A leucine set in a loop is the landmark of this site on adenylyl-sulfate kinase from an Elusimicrobiota bacterium. Nearby helices mix aliphatic and charged side chains.

Target sequence: MLWFTGLSGSGKSTIAQAVARGLTERGKSVLILDGDAVRGTLHRDLKFSSDDILENNRRLAALCSEALGKYDYVLVPVISPFRRGREYARRLLEPHFAELYVKASIEECIRRDVKGLYKKALAGQVENFIGLSLETPYEAPSSPNLTLDTAGEDVSASAAKVLEFVEKRTEKA

Starting minibinder, 65 residues: MSELFEIFKRRFREFGAGDPEFRAIAERMLEKLERYPFKSPEQEREILEQRFAAFKALYEVEQAQ

Predicted complex (target, then binder):
Amino acid sequence: MLWFTGLSGSGKSTIAQAVARGLTERGKSVLILDGDAVRGTLHRDLKFSSDDILENNRRLAALCSEALGKYDYVLVPVISPFRRGREYARRLLEPHFAELYVKASIEECIRRDVKGLYKKALAGQVENFIGLSLETPYEAPSSPNLTLDTAGEDVSASAAKVLEFVEKRTEKA
Amino acid sequence: MSELFEIFKRRFREFGAGDPEFRAIAERMLEKLERYPFKSPEQEREILEQRFAAFKALYEVEQAQ
């Protein structure tokens, strides 16, 4: 399974969808568990405190564990700002866990911010914006399995790197 | 207050001085940062640099429109 972590607006979901399409074309069954979508449906009881964020990540990891018996690949695009939350998922899902860091600077995320969410957050109109709020800072991975530096790179190039990464892991199995 | 925080406080205020909306954003960001219990000088620098970079990037995007 592939855990895509990164700032809001980094391109996690778009890259995951492109990867899922590529895997499906190769005859693989794929499930996407999008953190925002799951929070809006299955995890509606959770808000945005640090404890809620960690609980959402724990619930996503549990869903992944269940889904791995049914799908060839499970893709999880989710901010997951805390290293300890991602570490919990790694321990639960090993050896099937891969941490993919979708790296984009805060400047790039702001330039991409079509809906003005970063402006609203900085102006104080949105509290507890995950990864930006002082209570929920984004903690970049120290040892990700793959880094996708999206500066000057389009979605298809990033997706191709993920597909190559996956092929190398499958060849060793 | 750390010496580093006073440097960034000045940077925020100077950068936003010409635009009332951005002055208000700067003061709000500084108010939150003043209350934050930084764990180390390293964390303080990282947060201040990130917050200022975000403020500057927002200003630049708004000026391009």
């Amino acid at each position: 399974m592939l855990w895509f972590t990164g700032l809001s607006g980094s391109g996690k979901s778009t890259i995951a969808q492109a990867v899922a399409r590529g895997l499906t074309e190769r005859g693989k069954s794929v499930l996407i568990l999008d953190g925002d979508a799951v929070r809006g449906t299955l995890h509606r009881d959770l808000k945005f405190s640090s404890d809620d964020i960690l609980e959402n990540n724990r619930r996503l990891a549990a869903l992944c564990s269940e889904a791995l018996g049914k799908y060839d690949y499970v893709l999880v695009p989710v901010i997951s700002p805390f290293r300890r939350g991602r570490e919990y998922a790694r321990r639960l899902l090993e050896p099937h866990f891969a941490e993919l860091y979708v790296k984009a600077s805060i400047e790039e995320c702001i330039r991409r911010d079509v809906k003005g969410l970063y402006k609203k957050a900085l102006a104080g109109q949105v509290e507890n914006f995950i990864g930006l709020s002082l209570e929920t800072p984004y903690e970049a991975p120290s040892s990700p399995n793959l880094t996708l530096d999206t500066a000057g790179e389009d979605v298809s190039a990033s997706a191709a790197k993920v597909l190559e990464f996956v092929e190398k892991r499958t060849e060793k199995a | 207050m750390s010496e580093l925080f006073e440097i960034f406080k000045r940077r925020f205020r100077e950068f936003g001085a010409g635009d009332p909306e951005f002055r208000a954003i700067a003061e709000r960001m500084l108010e939150k940062l003043e209350r934050y219990p930084f764990k180390s000088p390293e964390q303080e620098r990282e947060i201040l640099e990130q917050r200022f970079a975000a403020f500057k990037a927002l200003y630049e995007v708004e000026q391009a429109q």

All structures and binding outcomes here are computed predictions, not measurements. Each design applies swaps to the best so far, called the working design. Residues numbered above 100 are the target's; the rest are the binder's unless marked otherwise.

## Design 1

F22M/Q50Y is predicted to be highly beneficial for binding. The starting binder has no reliable placement, but Tyr50 on helix 3 now rests against Ile106 and hydrogen-bonds to the Gly131 backbone. Met22 makes no lasting contact, so the tyrosine is the likelier contributor, though neither swap is isolated. This becomes the working design.

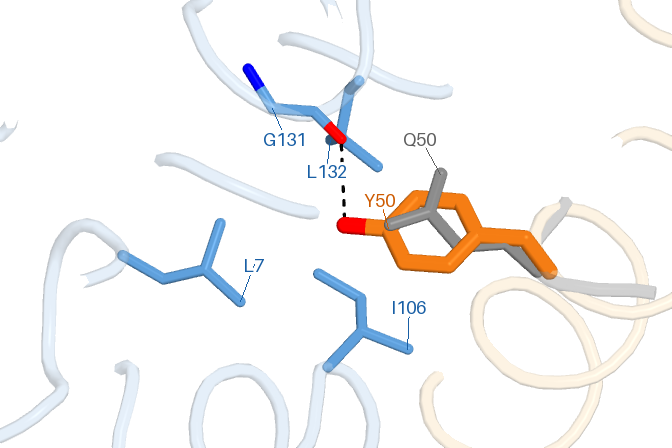
Q50Y, with the old side chain gray, the new one orange, and target Leu7, Ile106, Gly131 and Leu132 blue. Only one of the repeated predictions is pictured each time, with dashes for its possible hydrogen bonds; the discussion ignores those that don't recur across predictions.

## Design 2

With E21A/I25S/A53V/E60L, modelled binding is greatly diminished. No convincing complex forms. Alanine cannot reproduce Glu21's salt bridge to Lys119, and serine is a small, polar substitute for Ile25 against Leu122 and Ala123; either loss could contribute. The swaps are dropped.

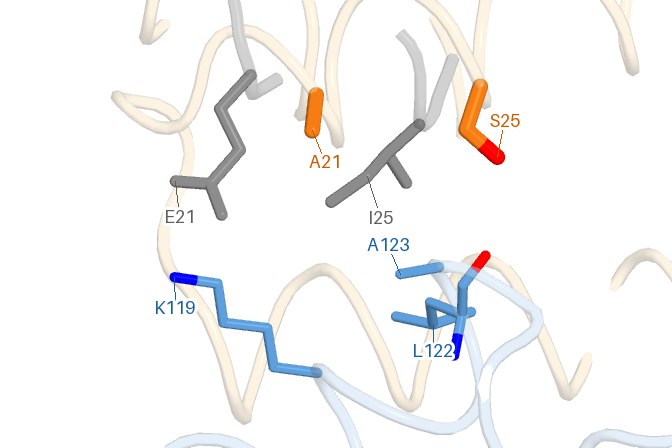
I25S and E21A laid onto the earlier pose, beside target Lys119, Leu122 and Ala123.

## Design 3

Introduced into the working design, I25V/Y36W/Y50K/R51Q produces a predicted loss in binding and is discarded. Val25 and Gln51 keep their predecessors' contacts, Trp36 adds Glu135, and Leu33 reaches Leu134. Lys50, however, gives up the tyrosine's hold on Ile106 and Gly131, a plausible cause.

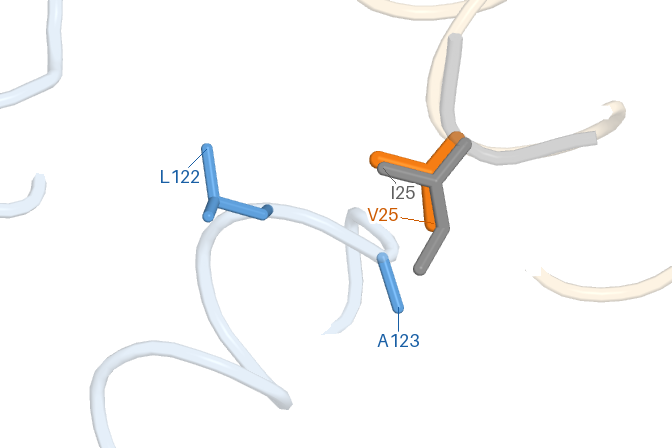
I25V beside target Leu122 and Ala123.

## Design 4

According to the prediction, the Y50R/R51Q/L58F/V61I variant binds far worse than the working design, which stands. Its placement is uncertain. Removing the Tyr50 ring may matter, as may enlarging Leu58, which lies against Lys119 and Leu122, or Val61, against Arg111.

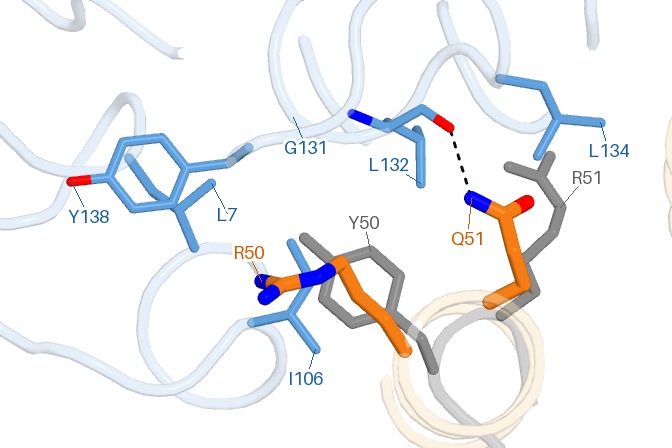
Y50R and R51Q near target Ile106, Gly131, Leu132 and Leu134.

## Design 5

The E3A substitution is essentially neutral for computed affinity and is not kept. Neither side chain at this helix 1 position steadily engages the target. A contact appears between Leu33 and Leu134, without evident benefit.

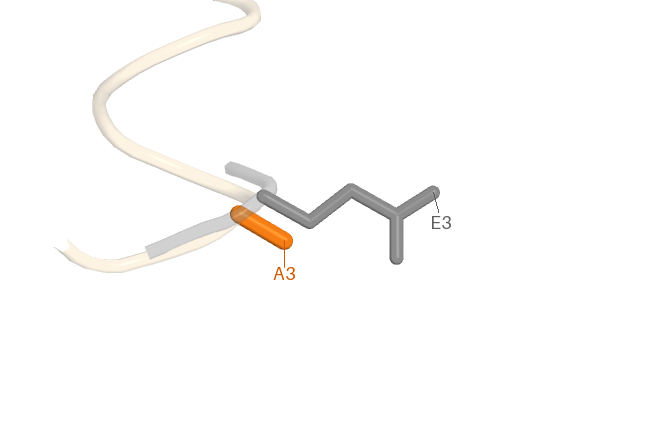
E3A, with no target residue near enough to draw.

## Design 6

Should R51Q be made, recognition of the target is expected to improve. Glutamine, like arginine, hydrogen-bonds to the Leu132 backbone and leans on Leu134. Meanwhile Leu33 meets Leu134 and Tyr50 settles against Gly131, suggesting that the shorter, neutral side chain lets its neighbours sit closer. The swap is kept.

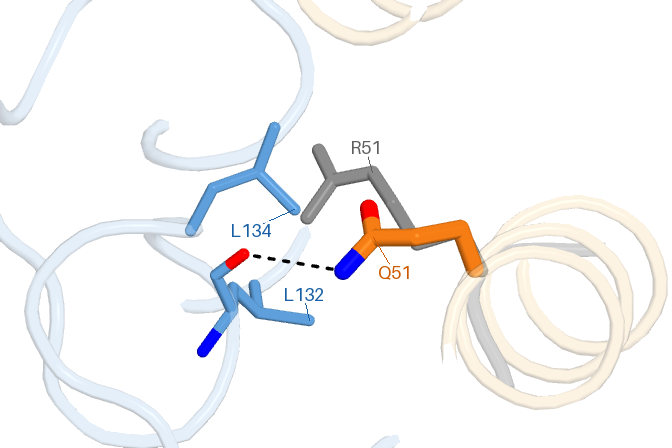
R51Q beside target Leu132 and Leu134.

## Design 7

E21R/R28M is predicted to be detrimental to binding and is set aside. Arg21 puts a positive charge beside Lys119, replacing attraction with likely repulsion. Met28 retains Ala123 but loses Gly124 and the salt bridge to Glu127, and Lys32 also parts from Glu127. Both swaps appear to spoil charge pairing.

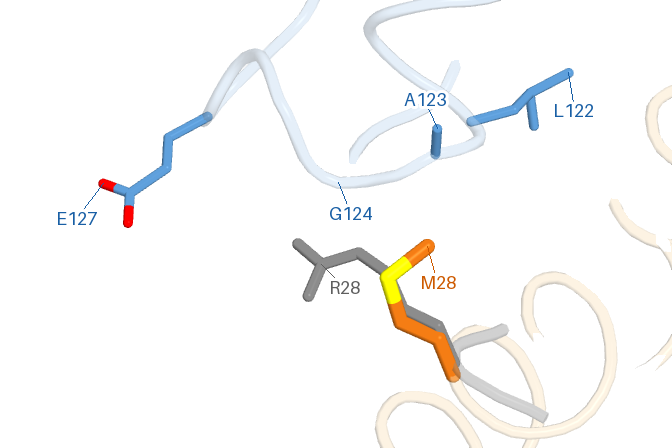
R28M near target Leu122, Ala123, Gly124 and Glu127.

## Design 8

With E6R/I47T, modelled binding is enhanced. Position 6 still has no steady contact, and Thr47 only grazes Leu134, as isoleucine does. Tyr36 gains a hydrogen bond to the Leu134 backbone, so the benefit may be indirect. Both swaps carry forward.

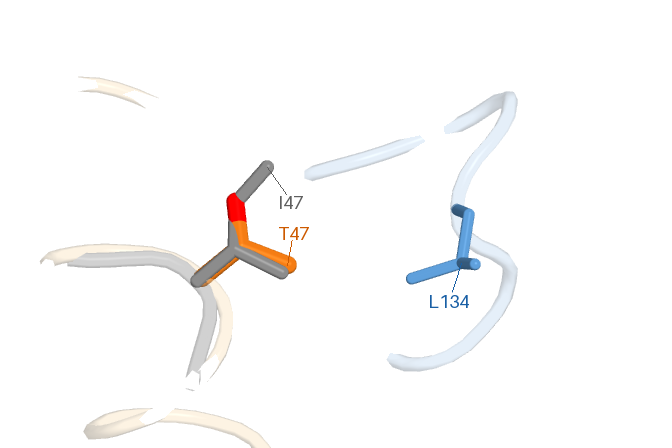
I47T beside target Leu134.

## Design 9

Introduced together, M1Q/F15L/E31A/E46A produces a predicted gain in binding. None of these positions steadily touches the target before or after, so the contacts leave the gain unexplained. All four swaps join the working design.

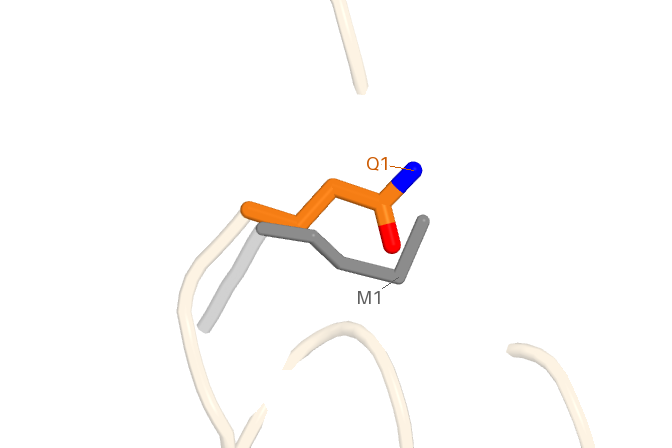
M1Q, with no target residue within drawing range.

## Design 10

By prediction, the Q51E/A57Y variant binds much worse than the working design and is dropped. No dependable arrangement emerges. Tyrosine may be too bulky where Ala57 fits against Glu107 and Ile110, while glutamate lacks the amide donor that Gln51 can offer the Leu132 backbone.

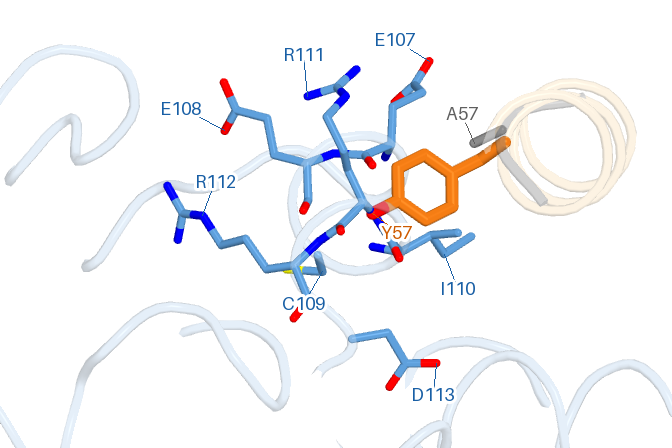
A57Y laid onto the earlier pose, near target Glu107, Ile110 and Arg111.

## Design 11

The Y36F/E62Q substitution leaves computed affinity about level and is not adopted. Phe36 loses the backbone hydrogen bond but stays against Leu134 and adds Glu135. Gln62 replaces the salt bridge to Lys119 with a hydrogen bond. Each keeps its partner, which may explain the tolerance.

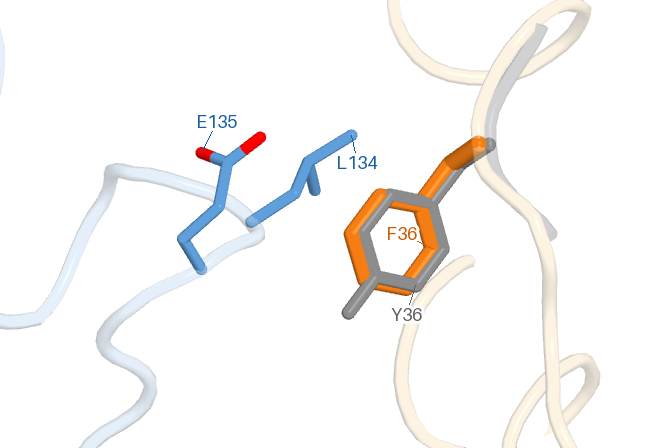
Y36F beside target Leu134 and Glu135.

## Design 12

Should Y50L/Q51A be made, recognition is expected to deteriorate sharply. The binder no longer docks reliably. Neither new side chain can hydrogen-bond to Gly131 or Leu132, and both offer less surface to Ile106 and Leu134, probably loosening the grip there. Neither is kept.

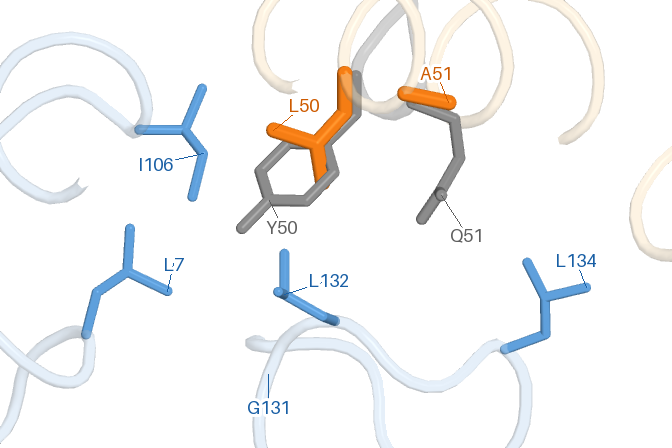
Y50L and Q51A near target Ile106, Gly131, Leu132 and Leu134.

## Design 13

Y50S/A57Y is predicted to be severely detrimental to binding and is rejected. The model finds no trustworthy complex. Serine removes the ring that covers Ile106 and Gly131, while Tyr57 may again crowd Glu107 and Ile110; their effects cannot be separated.

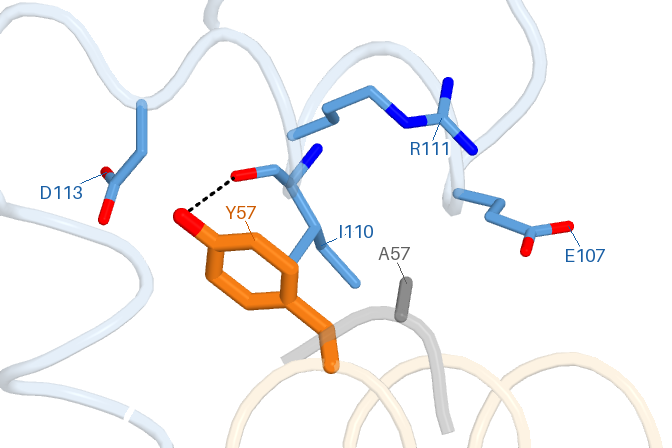
A57Y near target Glu107, Ile110, Arg111 and Asp113.

## Design 14

With R28Y/Y50R, modelled binding is much diminished, and the working design stands. Tyr28 lies along Leu122, Ala123 and Gly124 but lacks arginine's hydrogen bond to the Leu122 backbone. Arg50 leaves Ile106 and Gly131 and merely brushes Pro137. New packing of Ala54 against Leu122 apparently cannot compensate.

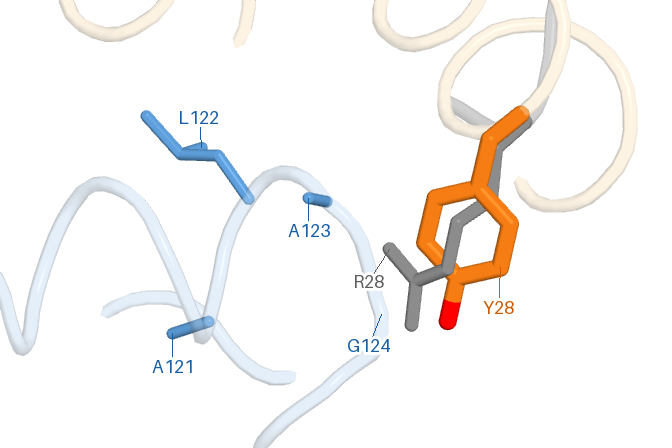
R28Y beside target Ala121, Leu122, Ala123 and Gly124.

## Design 15

Introduced into the working design, R28V/K32W produces a large predicted loss in binding and is discarded. Val28 keeps only Ala123, losing Gly124 and the Leu122 hydrogen bond. Trp32 trades a faint contact with Leu134 for packing against Leu122. Arginine's reach and polar tip may be hard to replace, though tryptophan could share the blame.

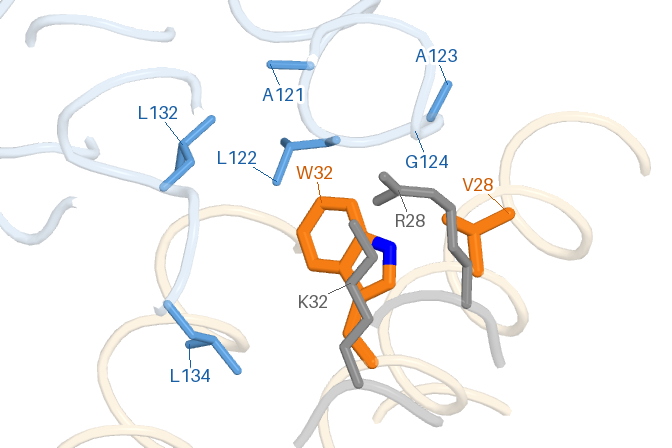
R28V and K32W near target Leu122, Ala123, Gly124 and Leu134.

## Design 16

According to the prediction, the E21M/Y36L/Y50E/E62G variant binds far worse than the working design. It has no well-defined position on the target. The swaps remove the acidic partners of Lys119 and the rings against Leu134 and Ile106, any of which could matter. None is retained.

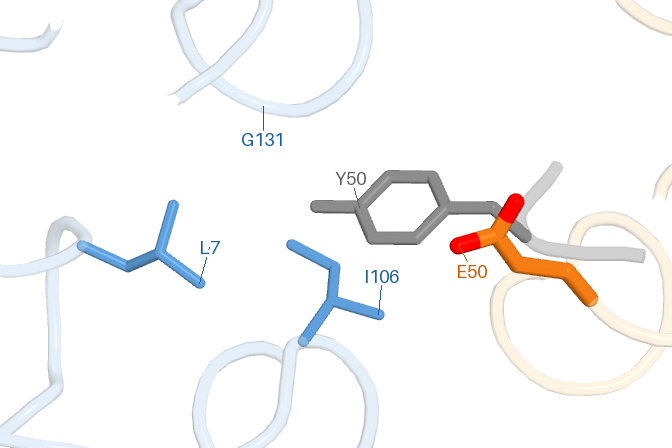
Y50E near target Leu7, Ile106 and Gly131.

## Design 17

The E21N/I25V/L33T/A54V substitution greatly reduces computed affinity and is dropped. Val54 packs against Ile106, Ile110, Leu122 and Leu132, which alanine only skims. However, Asn21 loses Lys119, Val25 loses Ala123, Thr33 scarcely reaches Leu134, and Tyr36's hydrogen bond disappears. These losses may outweigh the added packing, or valine may wedge the surfaces apart.

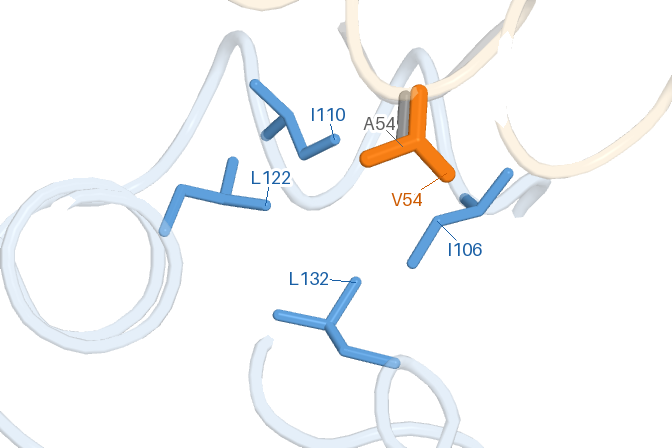
A54V among target Ile106, Ile110, Leu122 and Leu132.

## Design 18

Should Y50F be made, recognition is expected to continue much as before. Phe50 forfeits the Gly131 contacts, hydrogen bond included, but keeps Ile106 and adds Leu132, while Val61 reaches Ile110. The ring thus seems more important than its hydroxyl. The working design keeps tyrosine.

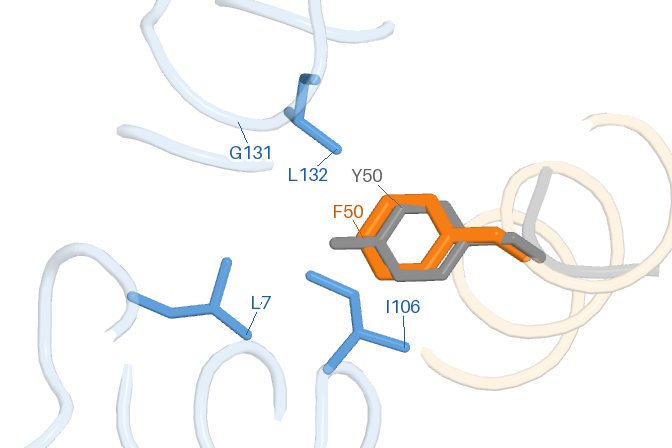
Y50F near target Leu7, Ile106, Gly131 and Leu132.

## What the target wants

The best overall is design 9, predicted to bind far better than the start, with a confidently modelled interface. It carries M1Q/E6R/F15L/F22M/E31A/E46A/I47T/Q50Y/R51Q.

Final sequence: QSELFRIFKRRFRELGAGDPEMRAIAERMLAKLERYPFKSPEQERATLEYQFAAFKALYEVEQAQ

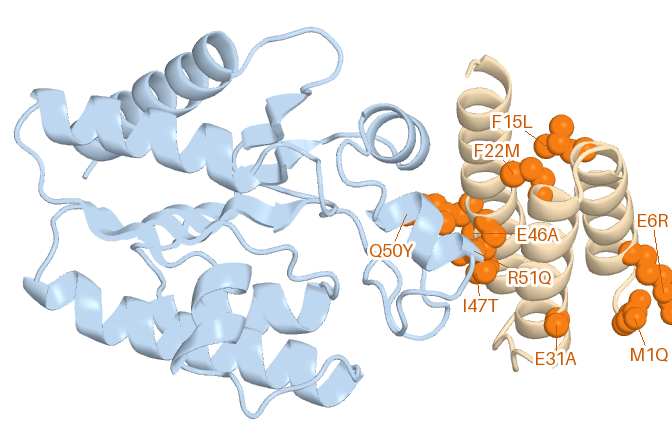
The final complex, with the target pale blue, the binder pale orange, and side chains changed from the start as orange spheres.

The predictions favor an aromatic ring at position 50, tyrosine or phenylalanine, against Ile106. Beside it, they prefer glutamine to arginine at 51 for meeting the Leu132 backbone. Gln51, Leu33 and an aromatic residue at 36 gather around Leu134, the landmark of the loop.

Along the target's helices, hydrophobic Ile25, Met29 and Leu58 cover Leu122, while Arg28 hydrogen-bonds to its backbone. Compact Ala53, Ala57 and Val61 line the stretch bearing Glu107, Ile110 and Arg111. Acidic Glu21 and Glu62 pair with Lys119, although glutamine appears tolerable at 62.

The predictions disfavor designs with a nonaromatic residue at 50, tyrosine at 57, or replacements for Glu21 or Arg28. These cautions come from combined swaps, so each is an inference. Broadly, the favored binder keeps its rings against aliphatic side chains, its hydrogen-bond donors at the target's backbone, and negative charge beside Lys119.